The target was a winged helix-turn-helix transcriptional regulator from Absicoccus. Its binding site combined a largely nonpolar patch, formed by helices and adjoining loops, with a charged helical edge.

Target sequence: MVVHMRTIQRINQINDEINCLYHAASTKMGLADSEMMILYLLHDHEKLSQSDIIQRTGMTKQTVNSAIRRMEKGGWIHLGKRTQHRRIISLTLLGKQVLQQVLGPFIQAEEKIFDDWSQEEINLFLKLNCRYRDQLRHIVDHLSSERR

Starting antibody Fv: VH: QVQLQQSDAELVKPGASVKISCKASGYSAILLRSHWAKQKPEQGLEWIGYIIILWGEIKYNEKFKGKATLTADKSSSTAYMQLNSLTSEDSAVYFCKRGLAGHWGQGTTLTVSS VL: DIQMTQSPASLSVSVGETVTITCRASENIDDELAWYQQKQGKSPQLLVYAADKLEDGVPSRFSGSGSGTQYSLKINSLQSEDFGSYYCQHYYKDPHTFGGGTRLEIK

Predicted structure:
Amino acid sequence: MVVHMRTIQRINQINDEINCLYHAASTKMGLADSEMMILYLLHDHEKLSQSDIIQRTGMTKQTVNSAIRRMEKGGWIHLGKRTQHRRIISLTLLGKQVLQQVLGPFIQAEEKIFDDWSQEEINLFLKLNCRYRDQLRHIVDHLSSERR
Amino acid sequence: QVQLQQSDAELVKPGASVKISCKASGYSAILLRSHWAKQKPEQGLEWIGYIIILWGEIKYNEKFKGKATLTADKSSSTAYMQLNSLTSEDSAVYFCKRGLAGHWGQGTTLTVSS
Amino acid sequence: DIQMTQSPASLSVSVGETVTITCRASENIDDELAWYQQKQGKSPQLLVYAADKLEDGVPSRFSGSGSGTQYSLKINSLQSEDFGSYYCQHYYKDPHTFGGGTRLEIK
């Protein structure tokens, strides 16, 4: 019983399974998905604005705002003074502890996925994902054009 | 999002000890600082200290060192405060809170009476 | 320790009036200040955090302001449900001290 699936269907199935795994990870760590995503970004980028978070994650403005308010009241982040329509988000001491001791082990384990991959495999994976992203961007950009 | 439930009111004799509990539910509850405060009848609020349940990190207001002992149970997301060598000065309502700013528990009334 | 000086200690006011309560910190607390409302026999309820951010569900007649060492809570067009006690608290460093409170009474 072999079902012939389009390439996009196969990709979407894999992406759905990966997203379910990340959600399971956040649940086990005791973090909301939005909190995990923001902490993950702050691991990679010491200081971010709210708009940086929206742009990099694709989360809605409402979801990001709600998470930021919870994290500020919880004592995990500081919001700086508004300058030129931006507030810079940074970790408190407690936020650094949560990042390093709760999320950090997951990030370290996640990177070990590639330990058994050759550099050639990693480079090809990155190259093919970048090509797919760029071609999808082109399609999306033309949707906006045609609707005007 | 964090909901708090404190233990019931206590009536105790001078010199006794009491242990007050604060159970939380919701995301991130064990990752937040669990704060305690004291309020005597018709008086203001005093900060006692905090514990972080996940790691057991504790800070006390100097006034309450030796009087209060903070502990926690990670599996139940419960913070505890034990008050020792009770006197009438310890009669108060005790509140817990999770995070820097937010919702306080309903309070636990302690009455120390001979 | 950072001392929080809250004034006035009490007020008698009528419904519809505008009220301002102030807190002075003995040193800079960098906007790390919350305002709480406490009705008799109840727990404190958050009104404002980070000096000027209104908590969800709190009526817009409440507002916070200030910076550095000087902070205020303003209640426009006071309503009957607003009577009770009000406290500021900083969370800038340990210990997280409270202001002495303001009792707001109807007259």

Residues are numbered sequentially along each chain, not by an antibody scheme. All structures and effects on binding were computed rather than measured, with each outcome judged from a predicted interface.

At the start, the heavy chain covered target Leu31, Trp76, Leu94 and Val98, while the light chain met target Arg69, Glu72 and Lys73. Each round mutated the best design so far, called the template, and was compared with it.

Round 1 combined heavy-chain L54Y, W55F and A101V. Leu54 had grazed target Val102, Trp55 had lain against target Leu94, Gln97, Val98 and Gln101, and Ala101 had shared a backbone hydrogen bond with target Lys73. Computationally, the variant bound far more favorably, and it became the template. Tyr54 packed against Val102, Val101 added packing against Lys73, and the backbone of heavy-chain Leu31 gained a hydrogen bond to target Trp76. Phe55 gave up tryptophan's hydrogen bond to Gln101, and both it and heavy-chain Arg33 eased away from Leu94. Better nonpolar fit probably outweighed these losses, although no single mutation could be credited.

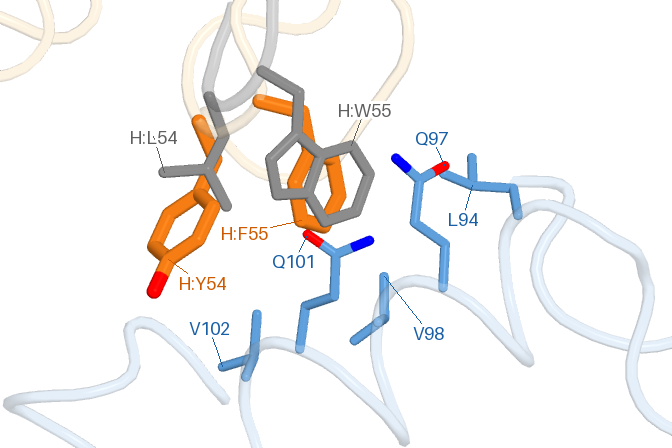
Heavy-chain W55F and L54Y near target Gln97, Val98, Gln101 and Val102, with old side chains gray, new ones orange and target residues blue. Only one of the repeated predictions is pictured each time, with dashes for its possible hydrogen bonds; the discussion ignores those that don't recur across predictions.

Round 2 tried heavy-chain S28Y and F55W with light-chain K53S. Ser28 had hydrogen-bonded to target Gly30 and Glu35, Phe55 had rested on target Gln97, Val98 and Gln101, and Lys53 had formed a salt bridge with target Glu72. So modified, the antibody was predicted to bind less readily. Trp55 regained the bond to Gln101, but Tyr28 merely packed against target Glu35 and Trp76, and the salt bridge disappeared. The lost polar interactions plausibly cost more than the restored bond returned.

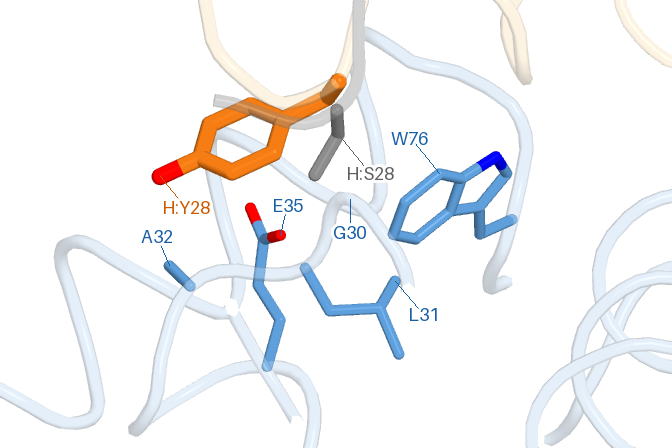
Heavy-chain S28Y beside target Gly30, Glu35 and Trp76.

Round 3 made heavy-chain S28L alone, replacing the serine bonded to target Gly30 and Glu35. As a result, predicted affinity fell sharply. The antibody could not be placed reliably, but leucine's bulk and lack of a hydroxyl suggested that the position needed a small hydrogen-bonding side chain.

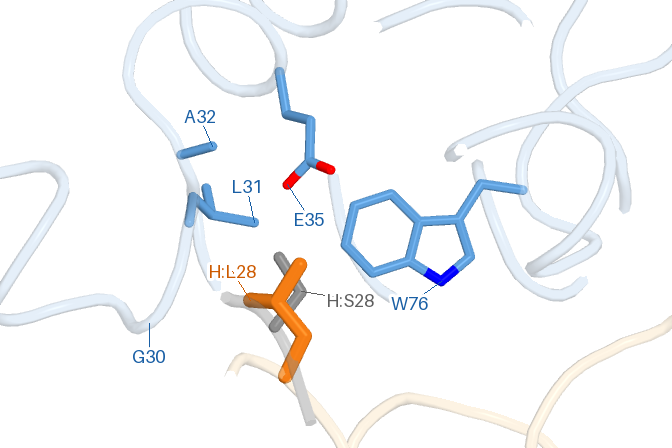
Heavy-chain S28L beside target Gly30, Glu35 and Trp76.

Round 4 introduced heavy-chain V101T, where valine had held target Lys73 through packing and a backbone hydrogen bond. With this mutation, affinity was expected to decrease. Threonine only brushed Lys73. Because the two side chains are similar in shape, the likely cause was a hydroxyl replacing a methyl that suited lysine's hydrocarbon stem.

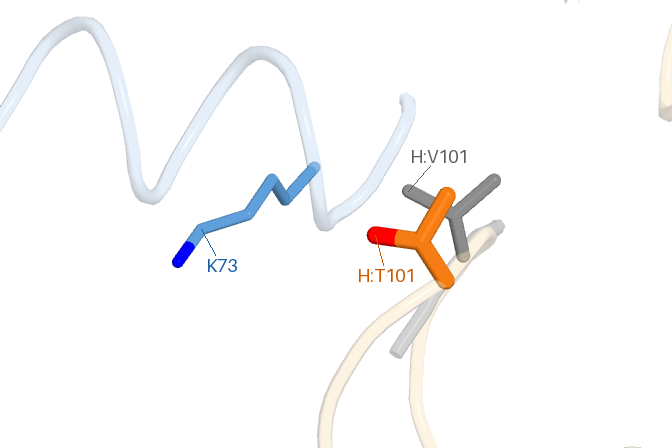
Heavy-chain V101T next to target Lys73.

Round 5 brought together heavy-chain R33E, I53P and F55W. Arg33 had skimmed target Leu94, Ile53 had lacked a steady partner, and Phe55 had covered the helix around target Val98. When these were applied, modelled binding weakened greatly, and no dependable pose emerged. Charge reversal or proline's restricted backbone might have disturbed the loops.

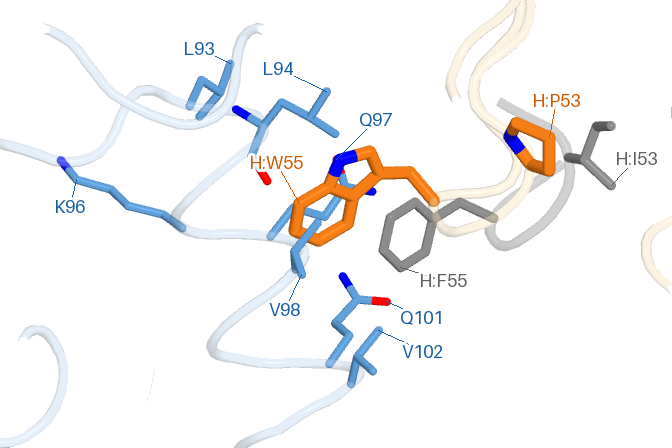
Heavy-chain F55W and I53P laid onto the template's pose, near target Leu94, Gln97, Val98 and Gln101.

Round 6 joined heavy-chain L31V and L100A to light-chain L54S. Heavy-chain Leu31 had nestled among target Leu31, Trp76 and Val98, Leu100 had touched target Gly75, and the light-chain Leu54 backbone had hydrogen-bonded to target Arg69. Introduced together, the mutations impaired predicted binding. Val31 reached only Trp76, Ala100 kept its backbone bond to target Lys73 but lost Gly75, and Ser54 made no lasting contact. The shorter side chains apparently left the interface underfilled.

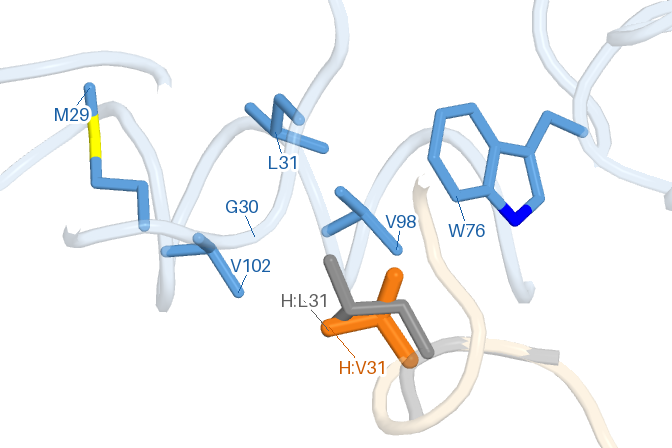
Heavy-chain L31V among target Leu31, Trp76 and Val98.

Round 7 tested heavy-chain L31T alone, at the same contact with target Leu31, Trp76 and Val98. In the computation, this variant compared very unfavorably with the template. Thr31 had no stable partner, heavy-chain Ser28 lost its backbone-to-backbone bond with target Gly30, and heavy-chain Leu32 left target Gly74. Leucine thus seemed to anchor the surrounding loop in a way that a smaller, polar residue could not.

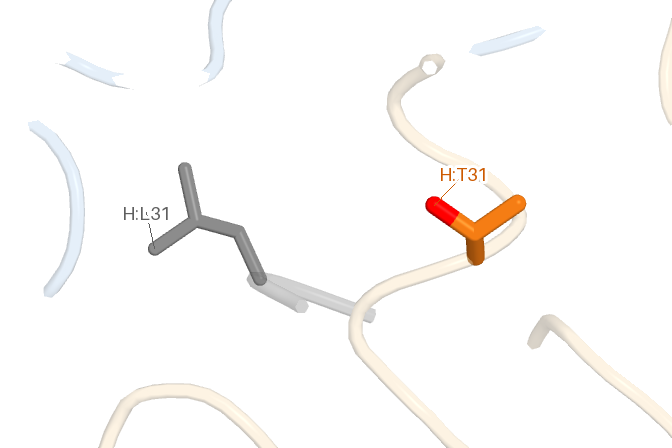
Heavy-chain L31T with the template laid onto the new pose, where no target residue was near enough to draw.

Round 8 combined heavy-chain L31Y, R33V and I52M. Leu31 had occupied the patch at target Trp76, while Arg33 and Ile52 had scarcely reached target Leu94. Carrying these mutations, the antibody was predicted to bind much less readily. Its placement was uncertain, so crowding by tyrosine remained only one possible explanation.

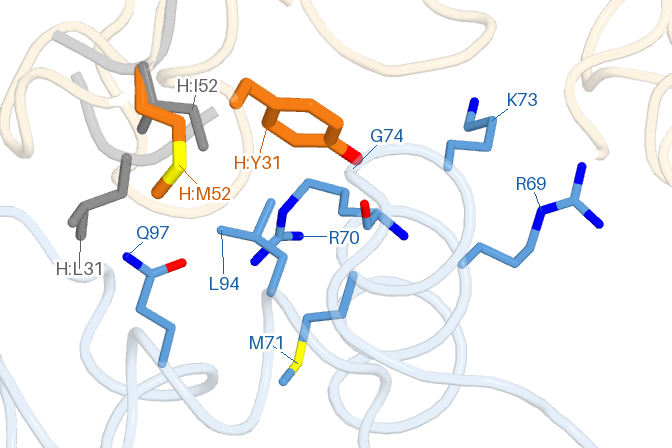
Heavy-chain L31Y and I52M laid onto the template's pose, with target Lys73, Gly74, Leu94 and Gln97.

Round 9 made heavy-chain L31W, enlarging the residue between target Leu31, Trp76 and Val98. Computed affinity dropped steeply as a result, and the complex had no well-defined arrangement. Hydrophobicity alone seemed insufficient, probably because the rigid indole exceeded the available space.

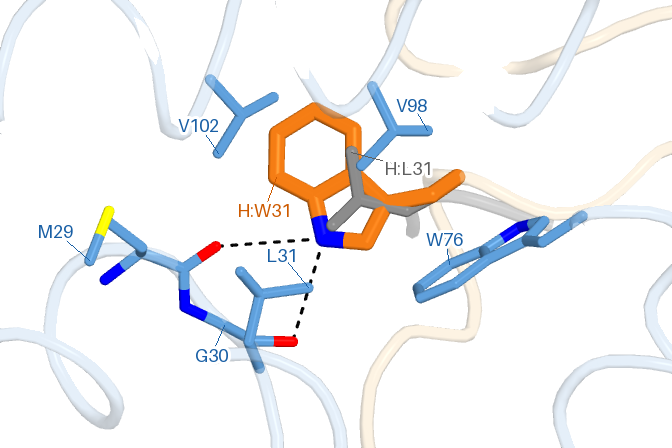
Heavy-chain L31W among target Leu31, Trp76 and Val98.

Round 10 comprised heavy-chain L31I and Y54H and light-chain D31P. The leucine had sat against target Trp76 and its neighbors, the tyrosine had met target Val102, and the aspartate had no steady contact in this template. With these changes, affinity was expected to decrease greatly. No trustworthy pose showed why, and isoleucine's different branching could not be separated from the other mutations.

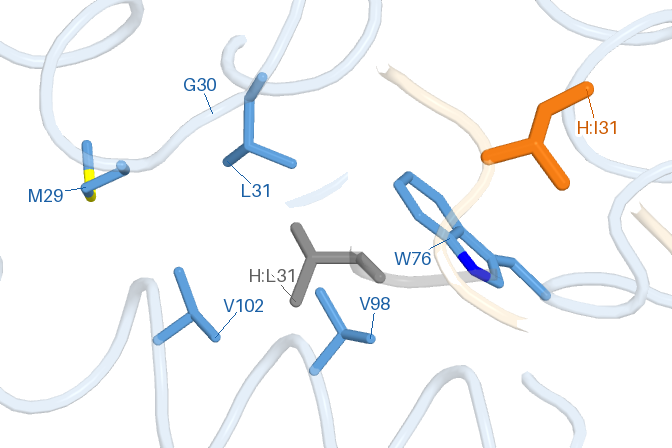
Heavy-chain L31I laid onto the template's pose, near target Leu31, Trp76 and Val98.

Round 11 tested heavy-chain F55T, replacing the ring that spanned target Gln97, Val98 and Gln101. When it was applied, the predicted interaction weakened markedly. Threonine retained only a glancing contact with Gln101, suggesting that a broad side chain was needed to bridge adjacent turns of this helix.

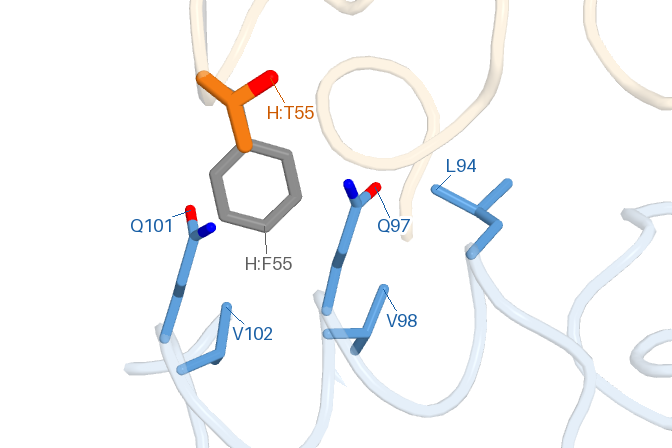
Heavy-chain F55T facing target Gln97, Val98 and Gln101.

Round 12 paired heavy-chain L32M with light-chain Y49Q and D56W. Leu32 had touched target Gly74 and Trp76, Tyr49 had lain against target Arg69 and Lys73, and Asp56 had formed a salt bridge with Arg69. Once introduced, the set severely impaired modelled binding. The new contacts could not be assigned, but removing both a ring and a countercharge from beside Arg69 was a plausible cause.

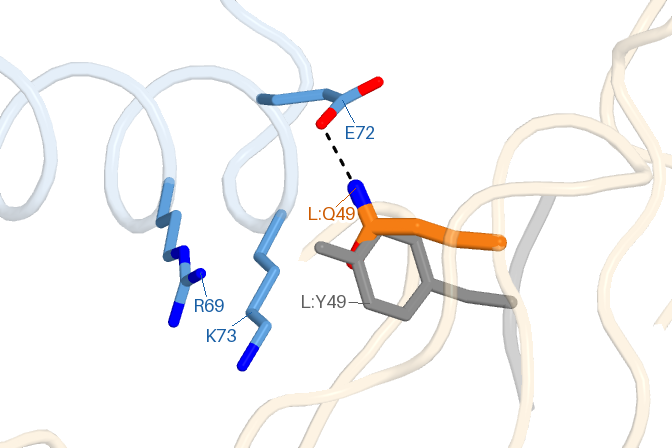
Light-chain Y49Q near target Arg69, Glu72 and Lys73.

Round 13 made heavy-chain Y27N, where tyrosine had leaned on target Ala32. Computationally, the variant bound far less favorably than the template. Asn27 found no consistent partner, although heavy-chain Ile52 settled against target Leu94. Asparagine was presumably too short and polar to replace the ring.

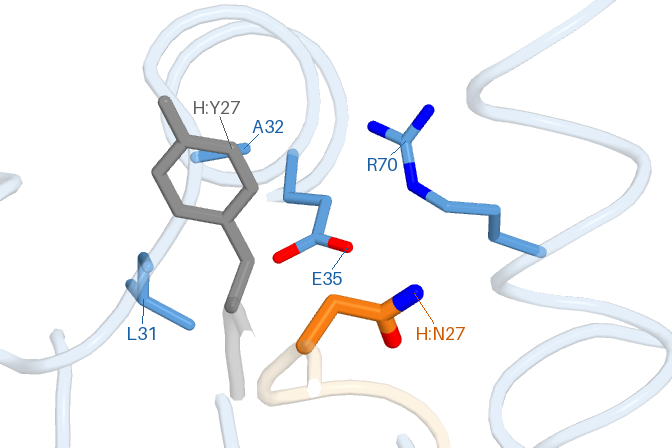
Heavy-chain Y27N near target Leu31, Ala32 and Glu35.

Round 14 combined heavy-chain F55V and V101T with light-chain Y49L. Phe55 had covered the helix at target Val98, Val101 and Tyr49 had both met target Lys73, and Tyr49 had also hydrogen-bonded to target Arg69. Thus altered, the antibody was expected to bind far less readily. No reliable pose resulted, but rounds 4 and 11 suggested that both heavy-chain mutations contributed.

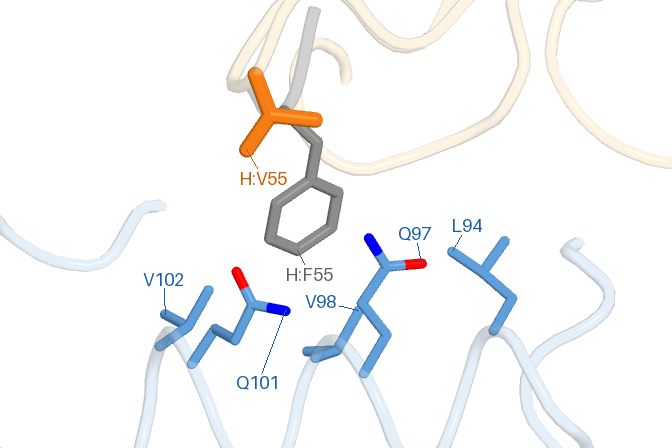
Heavy-chain F55V laid onto the template's pose, facing target Gln97, Val98 and Gln101.

Round 15 tried heavy-chain L31R and L32M with light-chain D31Y. Both leucines had pressed against target Trp76, whereas the aspartate had no regular partner. Predicted affinity decreased greatly as a result. Arg31 hydrogen-bonded to the backbone of target Met29 and touched target Trp76, Val98 and Val102. Met32 kept only target Gly74, and Tyr31 reached target Lys81. These contacts did not readily explain so large a loss, though burying arginine's charge in a nonpolar patch might have.

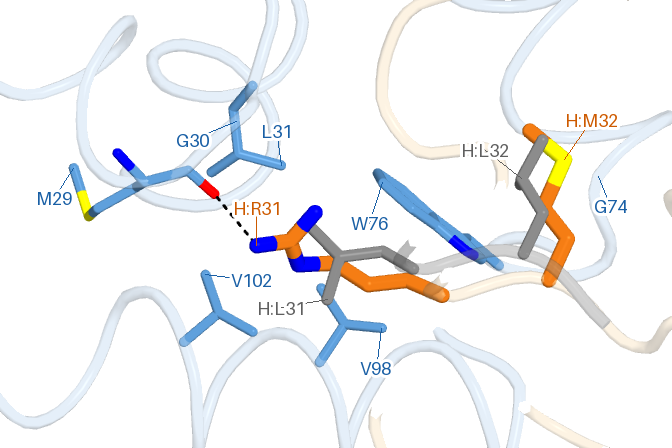
Heavy-chain L31R and L32M among target Met29, Gly74, Trp76 and Val98.

Round 16 introduced light-chain Y49D at the framework tyrosine that contacted target Arg69 and Lys73. In this case, affinity was predicted to fall. Asp49 formed a salt bridge with Arg69, but the ring's packing vanished, and light-chain Leu54 and Asp56 both lost their bonds to that arginine. The new charge pair appeared to displace an existing network.

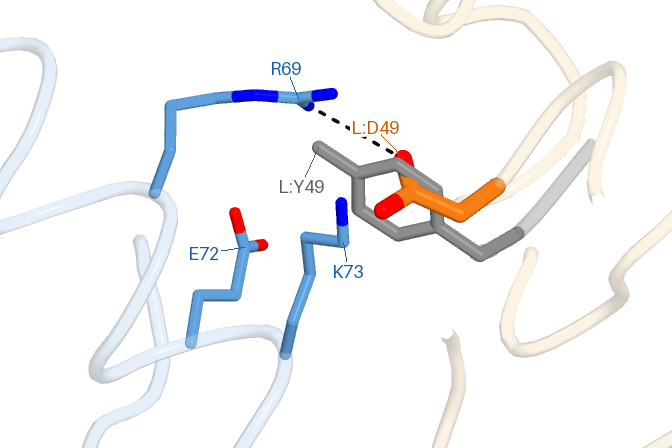
Light-chain Y49D near target Arg69, Glu72 and Lys73.

Round 17 made heavy-chain R33Y, where arginine had only grazed target Leu94. When it was applied, modelled binding strengthened, and the variant became the template. Tyr33 packed against Leu94, as did heavy-chain Ile52. An aromatic ring probably offered this leucine a better surface than a flexible, charged side chain had.

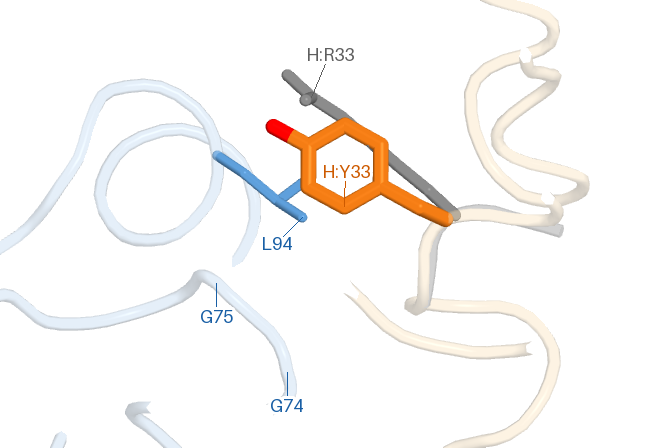
Heavy-chain R33Y near target Gly74, Gly75 and Leu94.

The best design overall carried heavy-chain R33Y, L54Y, W55F and A101V. It was predicted to bind far better than the starting antibody, with moderate confidence in its interface.

Final sequence: VH: QVQLQQSDAELVKPGASVKISCKASGYSAILLYSHWAKQKPEQGLEWIGYIIIYFGEIKYNEKFKGKATLTADKSSSTAYMQLNSLTSEDSAVYFCKRGLVGHWGQGTTLTVSS VL: DIQMTQSPASLSVSVGETVTITCRASENIDDELAWYQQKQGKSPQLLVYAADKLEDGVPSRFSGSGSGTQYSLKINSLQSEDFGSYYCQHYYKDPHTFGGGTRLEIK

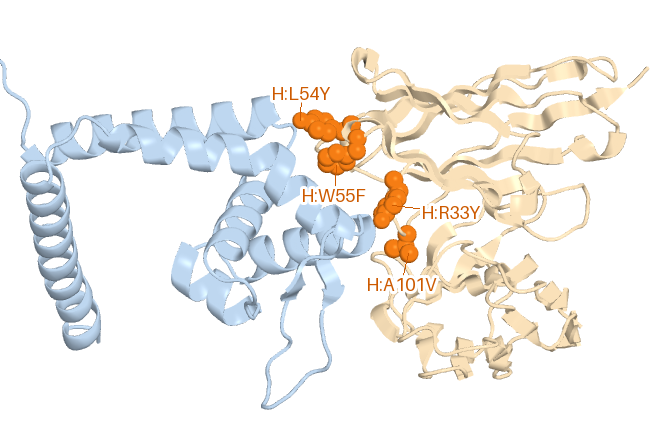
The final complex, with the target pale blue, the antibody pale orange and side chains that differ from the start as orange spheres.

Taken together, the predictions favored a closely fitted first heavy-chain loop: a ring at position 27 against target Ala32, a small hydrogen-bonding serine at 28 for target Gly30 and Glu35, and leucines at 31 and 32 around target Trp76. Along the target helix from Leu94 to Val102, they favored aromatic residues at heavy-chain 33, 54 and 55, although position 54 was never tested alone. Target Lys73 was best served by backbone bonds from heavy-chain Leu100 and Val101, with a nonpolar side chain at 101. At the charged edge, the favored design kept light-chain Tyr49, and paired light-chain Lys53, Glu55 and Asp56 with target Glu72, Lys73 and Arg69, respectively.

In the heavy chain, the predictions argued against bulk at 28, against smaller, aromatic or charged replacements at 31, and against small side chains at 27 or 55. In the light chain, they disfavored trading the packing of Tyr49 for a salt bridge to an arginine that already had partners.